# Mutating a minibinder against an acyl carrier protein

The target is an acyl carrier protein from a Pseudomonadota bacterium.

Target sequence: MTVKPTESDLRQLIAGVVNREIGLLTPETSLQDALCIDSIDVLRLLAAAEQRYGIHIADEEMVELRCYGDLLGLLGIRTPEPVS

Starting binder sequence: SKEEIVKGYLKKMGDIYKRIRESKDEEEIVELLKSLEKAVEDAVKELGLRAPEIAEALSLIREMIEERRSDKEKLREVRMNLLAALMAEVWN

Modelled complex:
């Protein structure tokens, strides 16, 4: 049985991958630079998300992920943020 | 750019994975697996890939070609090994 993707649940999933304190996550937070995780850890996170949320992420879409906002969009998680 | 080259290979490989999963024709599956092997070899040449994940992926592909059938778990492992190798070229 899969879990509904929510920001709270995603934060918990990220914490399981990152071995350091996660601070404020904004849509602009860099996955690799700000969270200091390498590409292998990002792949582990995405594979875990696929399994946990019962979704498929196209491999070329994974290459385009740079920021937390990209990940939110990929997972279909809505946030209440202004549109410029 | 290197990112565009990687995305191209990942898309080509993804299309092949889908076709293998949808096919029930042994000959078609073998030809698709050979196409996948070729795509990996082309990526290795073009990008200079040396990751041990590449050798593992090729071994699994060749096993399926020899067996003349696909295996869902082997295909998933191939995908993850190729992602690890190719993403490293873009993210590092």
């Amino acid at each position: 049985m899969t879990v509904k993707p929510t920001e709270s649940d995603l934060r918990q999933l990220i914490a399981g991958v990152v071995n350091r304190e996660i601070g404020l996550l904004t849509p602009e937070t860099s996955l690799q630079d700000a969270l200091c995780i390498d590409s292998i850890d990002v792949l582990r996170l995405l594979a875990a998300a696929e399994q946990r949320y019962g979704i498929h992420i196209a491999d070329e879409e994974m290459v385009e992920l740079r920021c937390y906002g990209d990940l939110l969009g990929l997972l279909g998680i809505r946030t209440p943020e202004p549109v410029s | 750019s290197k990112e565009e080259i990687v995305k191209g290979y990942l898309k080509k490989m993804g299309d092949i994975y889908k076709r293998i999963r949808e096919s029930k024709d042994e000959e078609e599956i073998v030809e698709l697996l050979k196409s996948l092997e070729k795509a990996v070899e082309d990526a290795v040449k073009e990008l200079g890939l040396r990751a041990p994940e590449i050798a593992e992926a090729l071994s699994l592909i060749r096993e399926m070609i020899e067996e003349r059938r696909s295996d869902k778990e082997k295909l998933r492992e191939v995908r993850m090994n190729l992602l690890a190798a190719l993403m490293a070229e873009v993210w590092n």

Every structure and every effect reported here is a computed prediction, not a measurement.

## Helix 1 and the acidic contacts of helix 4

Design 1 carries K7L+Y17F, and the prediction places it below the starting binder, which remains the working design. In helix 1, binder K7 lies against target E60, V63 and E64 and forms a salt bridge with E64, while binder Y17 only grazes target D59. The variant cannot be placed on the target with confidence. Leucine has no charge to pair with target E64, which is a plausible cause, but its effect cannot be separated from the loss of the tyrosine hydroxyl.

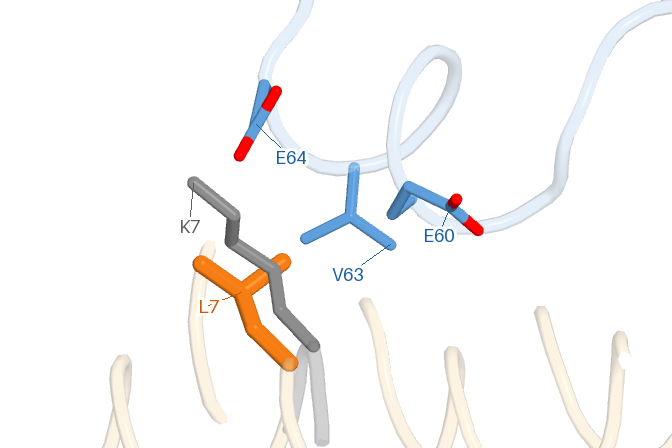
K7L beside target E60, V63 and E64, with the old side chain in gray, the new one in orange and target residues in blue. Throughout, dashed lines are the polar contacts of just the one model drawn; the text counts only contacts that most of the models share.

In design 2, R79N, predicted recognition of the target is far poorer than in the working design. Binder R79, in helix 4, forms salt bridges with target E50 and D59 and a hydrogen bond to the backbone of target I57. With asparagine, no reliable bound arrangement emerges. A short, neutral amide probably cannot replace a long, positive side chain that reaches both acids.

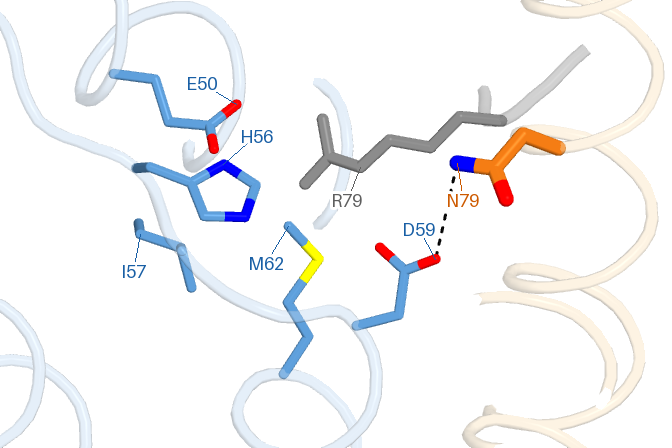
R79N with target E50, H56, I57, D59 and M62.

Design 3 is I5K, and its computed affinity is about on par with the working design. Although binder position 5 belongs to helix 1, neither isoleucine nor lysine holds a steady contact with the target. Elsewhere, binder W91 gains a hydrogen bond to the backbone of target V63, with no evident benefit. The mutation is not kept.

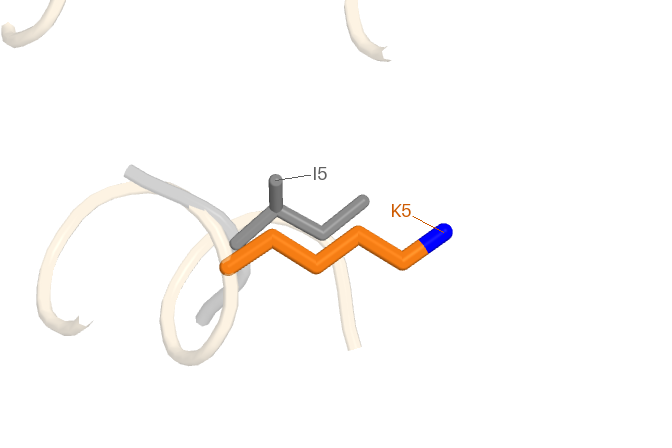
I5K, with no target residue close enough to be drawn.

Design 4, E3R, is predicted to be a better binder. The original glutamate in helix 1 rests on target V63 and forms a salt bridge with target R66. Arginine keeps the V63 contact and adds a hydrogen bond to that residue's backbone, although it also brings a positive charge close to R66.

Binder W91 picks up a hydrogen bond to the backbone of target I37 and contact with target D38, while binder K7 loses its packing against target V63 and E64. The new hydrogen bonds may outweigh the lost ion pair, a trade that charge matching alone would miss. E3R enters the working design.

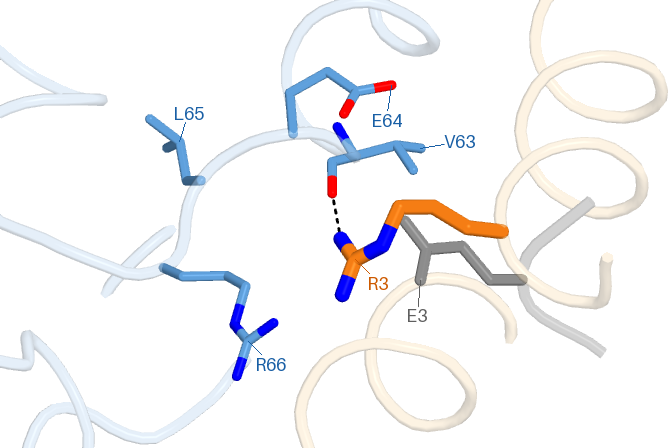
E3R with target V63, E64, L65 and R66.

## Helix 4 and the C-terminal loop

Design 5 tests L83Y+W91N, and its modelled binding is far weaker than that of the working design. Tyrosine at binder position 83 touches the same target residues as leucine: L43, D59 and M62. The visible loss is in the terminal loop. Binder W91 spreads across target L31, Q32, D38, S39, V42 and L65, with hydrogen bonds to Q32 and I37, whereas asparagine only brushes S39.

Smaller shifts follow, including a new salt bridge from binder R3 to target E64 and the loss of contact between binder M87 and target M62. Removing the broad indole ring probably accounts for much of the decline, although the bulkier Y83 may contribute.

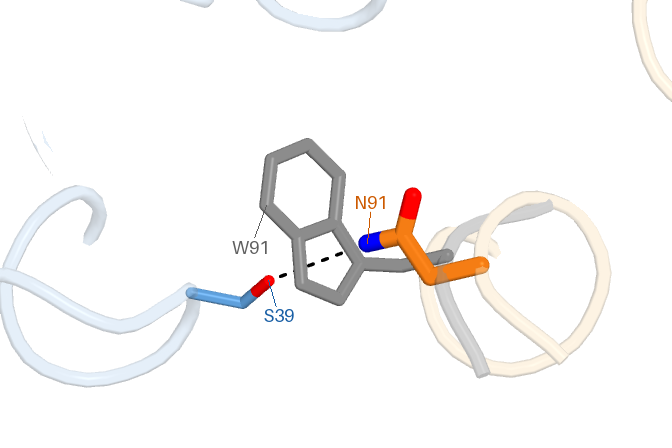
W91N near target S39, with the old binder laid onto the new pose.

Design 6 introduces R79E, and predicted affinity for the target worsens. In the working design, binder R79 now pairs with target D59 alone. Glutamate still lies against that aspartate, but sets one negative charge beside another. The lost salt bridge is a likely cause. The contacts do not explain why this charge reversal costs less than asparagine does in the starting binder.

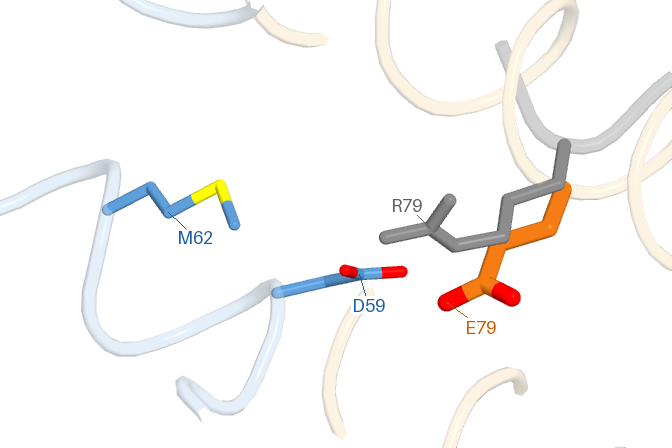
R79E with target D59 and M62.

Design 7 carries K24S+A84H, and the prediction places it above the working design. Binder position 24 sits in a loop and has no stable target contact with either side chain. In helix 4, binder A84 hardly reaches target L43, whereas histidine packs against it. Binder R3 also gains contact with target R66, and binder K7 settles back onto target V63 and E64.

A ring can cover more of a leucine than a methyl group can, so A84H is the likelier contributor, though it is not tested alone. Both mutations are carried forward.

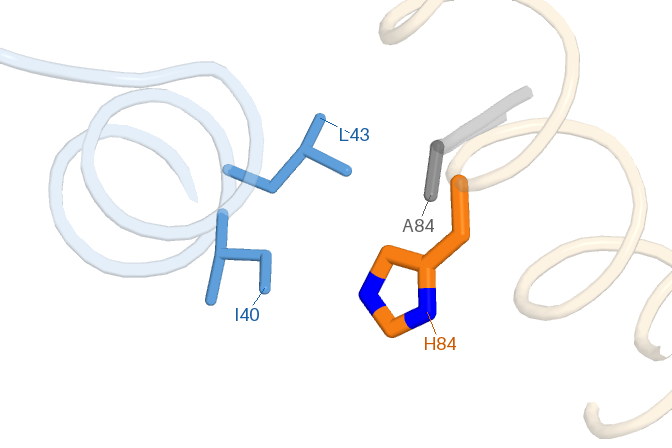
A84H with target I40 and L43.

In design 8, R79Y+L83V, recognition of the target is expected to be far poorer. Binder Y79 touches target D59 and hydrogen-bonds to it, but cannot supply arginine's salt bridge. Valine at binder position 83 keeps target L43 and loses D59 and M62, consistent with its shorter reach. Binder L10 also comes away from target D59. The pair appears to weaken both charge pairing and packing around that aspartate, and each mutation's share is unknown.

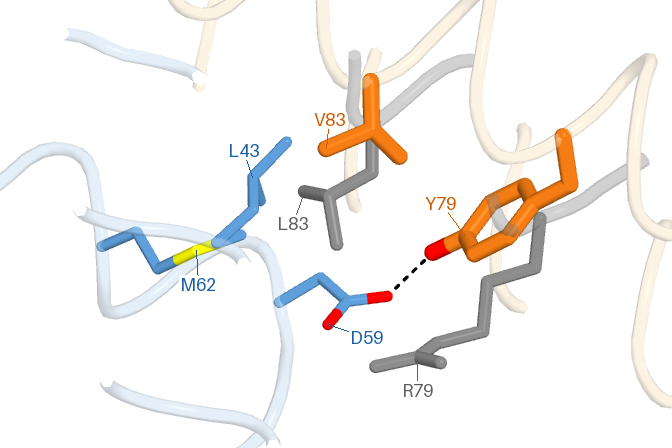
R79Y+L83V with target L43, D59 and M62.

## The margins of the interface

Design 9 repeats I5K on the current working design, and its affinity in silico is about unchanged. Again, neither side chain engages the target in any lasting way. Added positive charge seems to offer little against this acidic surface when it has no partner to pair with. The binder keeps I5.

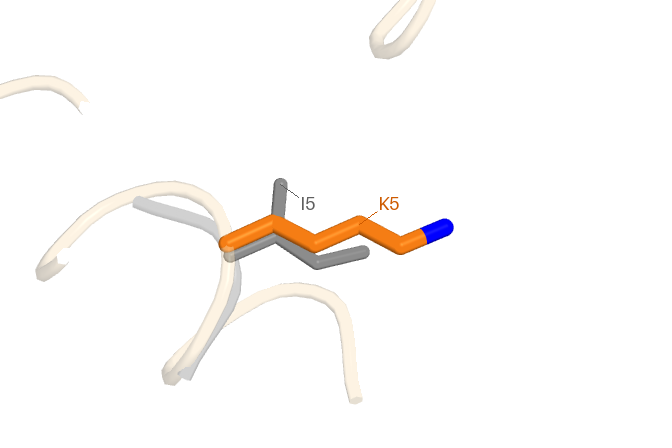
I5K, with no target residue near enough to appear.

Design 10, N92I, is predicted to be a worse binder. The binder's terminal asparagine only skims target Q32. Isoleucine forms a hydrogen bond to Q32 through its backbone, but neighbouring binder W91 loses its own backbone bond to Q32 and its contact with target L31. Binder R3 also loses its packing against target R66.

Meanwhile, binder R79 regains its links to target E50 and the I57 backbone, which is not enough to rescue the design. A hydrophobic terminal residue may unsettle W91, though the mixed changes leave the cause uncertain.

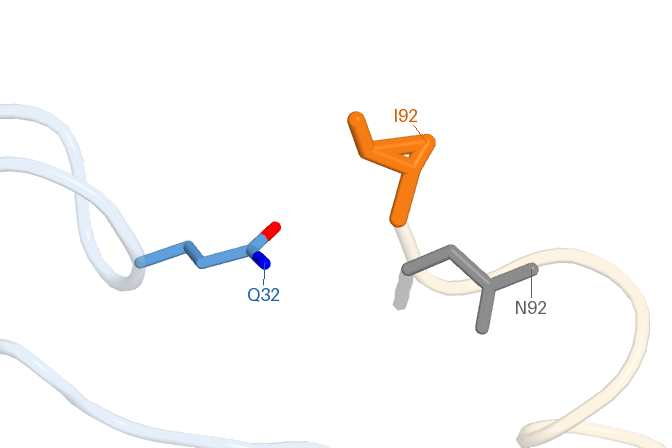
N92I with target Q32.

## Around target D59 and E64

Design 11 tests R79D+V90W, and its computed binding is far weaker than that of the working design. Before the change, binder R79 pairs with target D59 and binder V90 lightly touches target V63. Afterwards, the complex is too uncertain for contacts to be read. Aspartate would face another acid, and tryptophan might crowd the end of helix 4. The other substitutions at position 79 make R79D a strong suspect, and V90W cannot be judged separately.

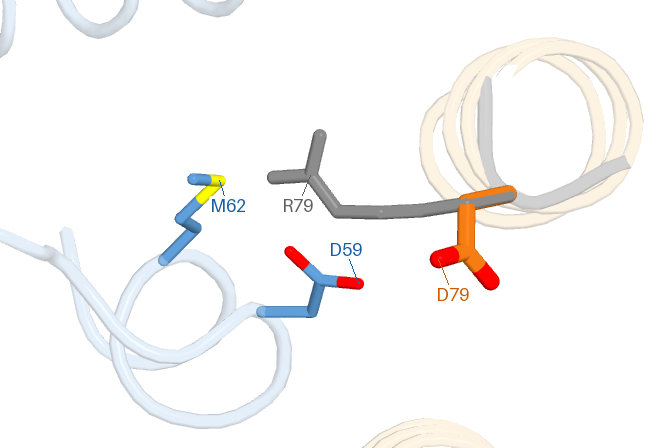
R79D with target D59 and M62, the variant laid onto the earlier design's pose.

Design 12 introduces R79F, and predicted affinity falls sharply. Phenylalanine offers bulk but no charge or hydrogen-bond donor for target D59, and the variant has no dependable placement on the target. Amide, acidic and aromatic replacements all appear in poorer designs, suggesting that binder position 79 relies on arginine's combination of reach, charge and hydrogen bonding.

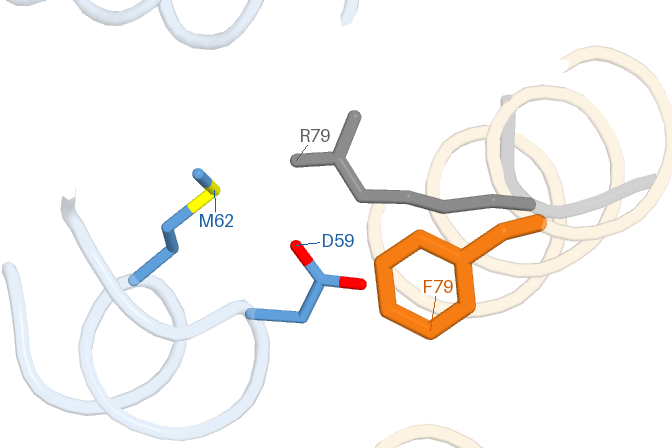
R79F with target D59 and M62, the variant superimposed on the earlier design's pose.

Design 13 carries K7R+L83M, and the prediction places it far below the working design. Both mutations are chemically conservative. Binder R7 retains target E60, V63 and the E64 salt bridge, and binder M83 retains target L43, D59 and M62. Binder M80 even gains contact with target L43. These contacts do not explain the large drop or show which mutation causes it. Keeping the same neighbours does not guarantee an equally good fit.

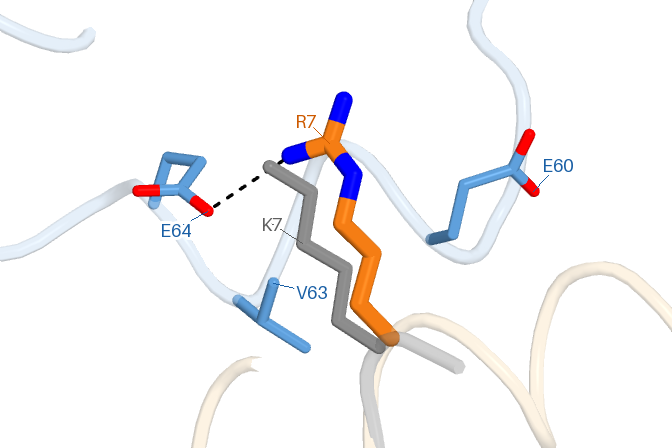
K7R with target E60, V63 and E64.

## Helix 2 and the flanks of helices 4 and 1

In design 14, K38S+E41R, modelled recognition of the target is essentially intact. Both binder positions lie in helix 2, and neither holds a target contact before or after mutation. As with I5K, rearranging charge away from the contact surface seems to matter little. The working design stays as it is.

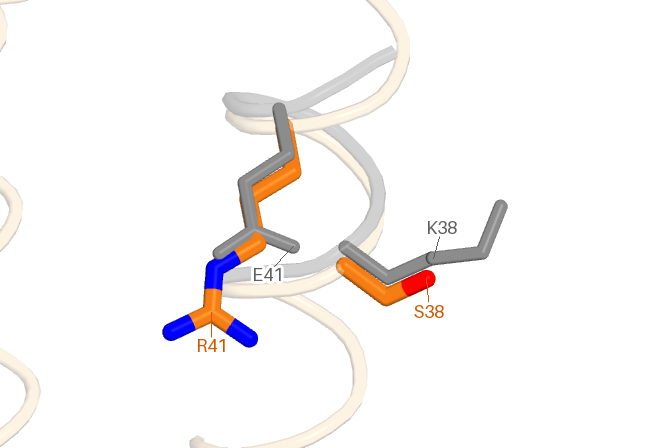
K38S+E41R, with no target residue within drawing distance.

Design 15 is R76E+M80W, and its computed affinity improves on the working design. Neither original residue in helix 4 makes a steady target contact, and nor does the new glutamate. Binder W80, however, packs against target L43. In this model, binder H84 gives up its contact with that leucine, and binder W91 loses packing against target I37.

The large indole plausibly covers this hydrophobic part of the target more effectively, although a contribution from R76E cannot be excluded. Both mutations join the working design.

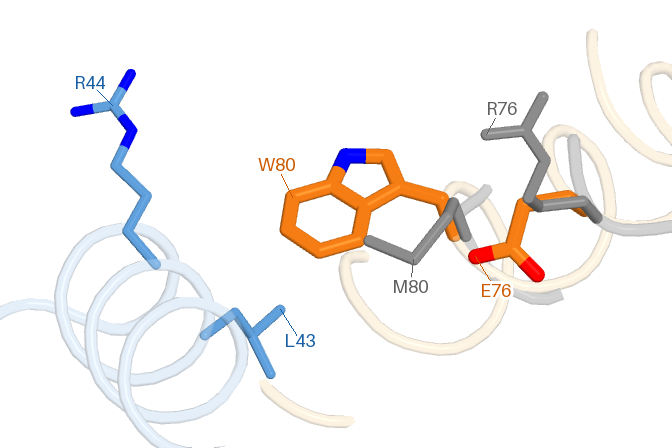
R76E+M80W with target L43 and R44.

Design 16, Y17R, is expected to be a better binder. Tyrosine at this helix 1 position scarcely meets target D59, whereas arginine forms a salt bridge with it. Binder R79 recovers its salt bridge to target E50 and its hydrogen bond to the I57 backbone, and binder W80 extends to target A47. Binder R3 loses packing against target R66, and binder W91 loses its backbone bond to target Q32.

Similar shifts at R79, R3 and W91 accompany a decline in design 10, so the new ion pair is the more persuasive explanation. Y17R is carried forward.

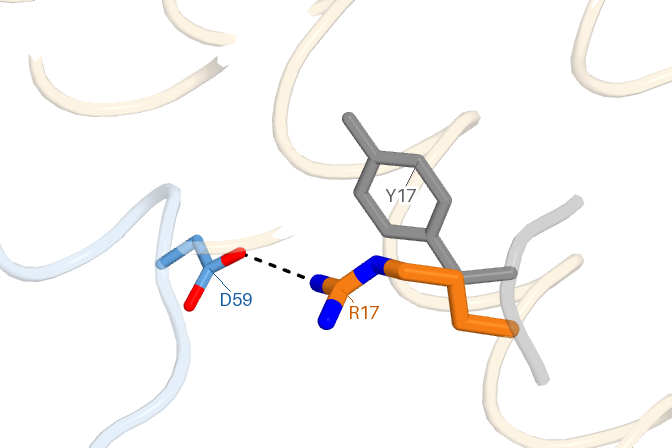
Y17R with target D59.

Design 17 tests L10M, and its predicted binding is about equal to that of the working design. In helix 1, binder L10 lies against target D59 and E60. Methionine keeps both and also reaches target V63. The added contact brings no clear gain, perhaps because a more flexible side chain costs more to hold in place. Leucine is retained.

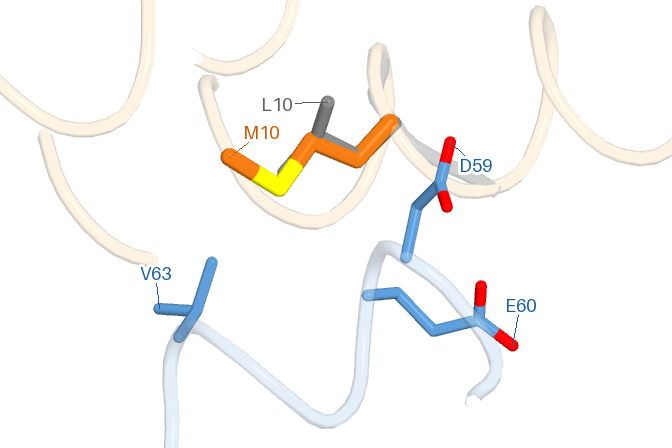
L10M with target D59, E60 and V63.

## The whole interface

The best design overall is design 16, which carries E3R+Y17R+K24S+R76E+M80W+A84H. It is predicted to bind far better than the starting binder, and its interface is modelled with confidence.

Final binder sequence: SKREIVKGYLKKMGDIRKRIRESSDEEEIVELLKSLEKAVEDAVKELGLRAPEIAEALSLIREMIEERRSDKEKLEEVRWNLLHALMAEVWN

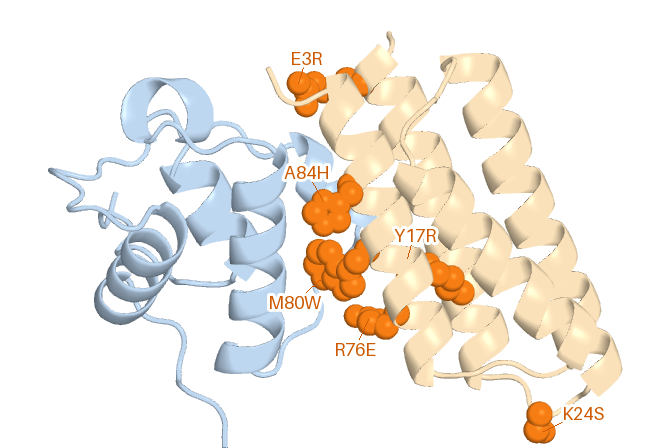
The final complex, with the target in pale blue, the binder in pale orange and side chains that differ from the start as orange spheres.

The predictions favor positive side chains placed directly against the target's acids. Binder R79 has the strongest support, linking target E50, D59 and the I57 backbone, and binder R17 adds another salt bridge to D59. Along helix 1, binder K7 pairs with target E64, while L10 and K11 rest against target E60. Methionine serves about as well at position 10. At binder position 3, arginine with a hydrogen bond to the target V63 backbone is preferred to glutamate, despite nearby target R66.

They also favor broad coverage of the hydrophobic surface around target L43 and M62. Binder L83 and M87 sit on both residues, joined by the ring of W80, while binder H84 meets target I40 and L43 in the final model. The evidence for W80 and H84 comes from paired mutations. In the terminal loop, binder W91 supplies a large aromatic face for target L31, V42, L65 and their neighbours.

The predictions argue against replacing binder R79 with a neutral or acidic residue, and against isoleucine at position 92. Binder K7, L83 and W91 are best preserved, since every design that alters them fares worse, although none is changed alone. Charge changes at binder positions 5, 38 and 41, which make no steady target contact, bring no predicted benefit.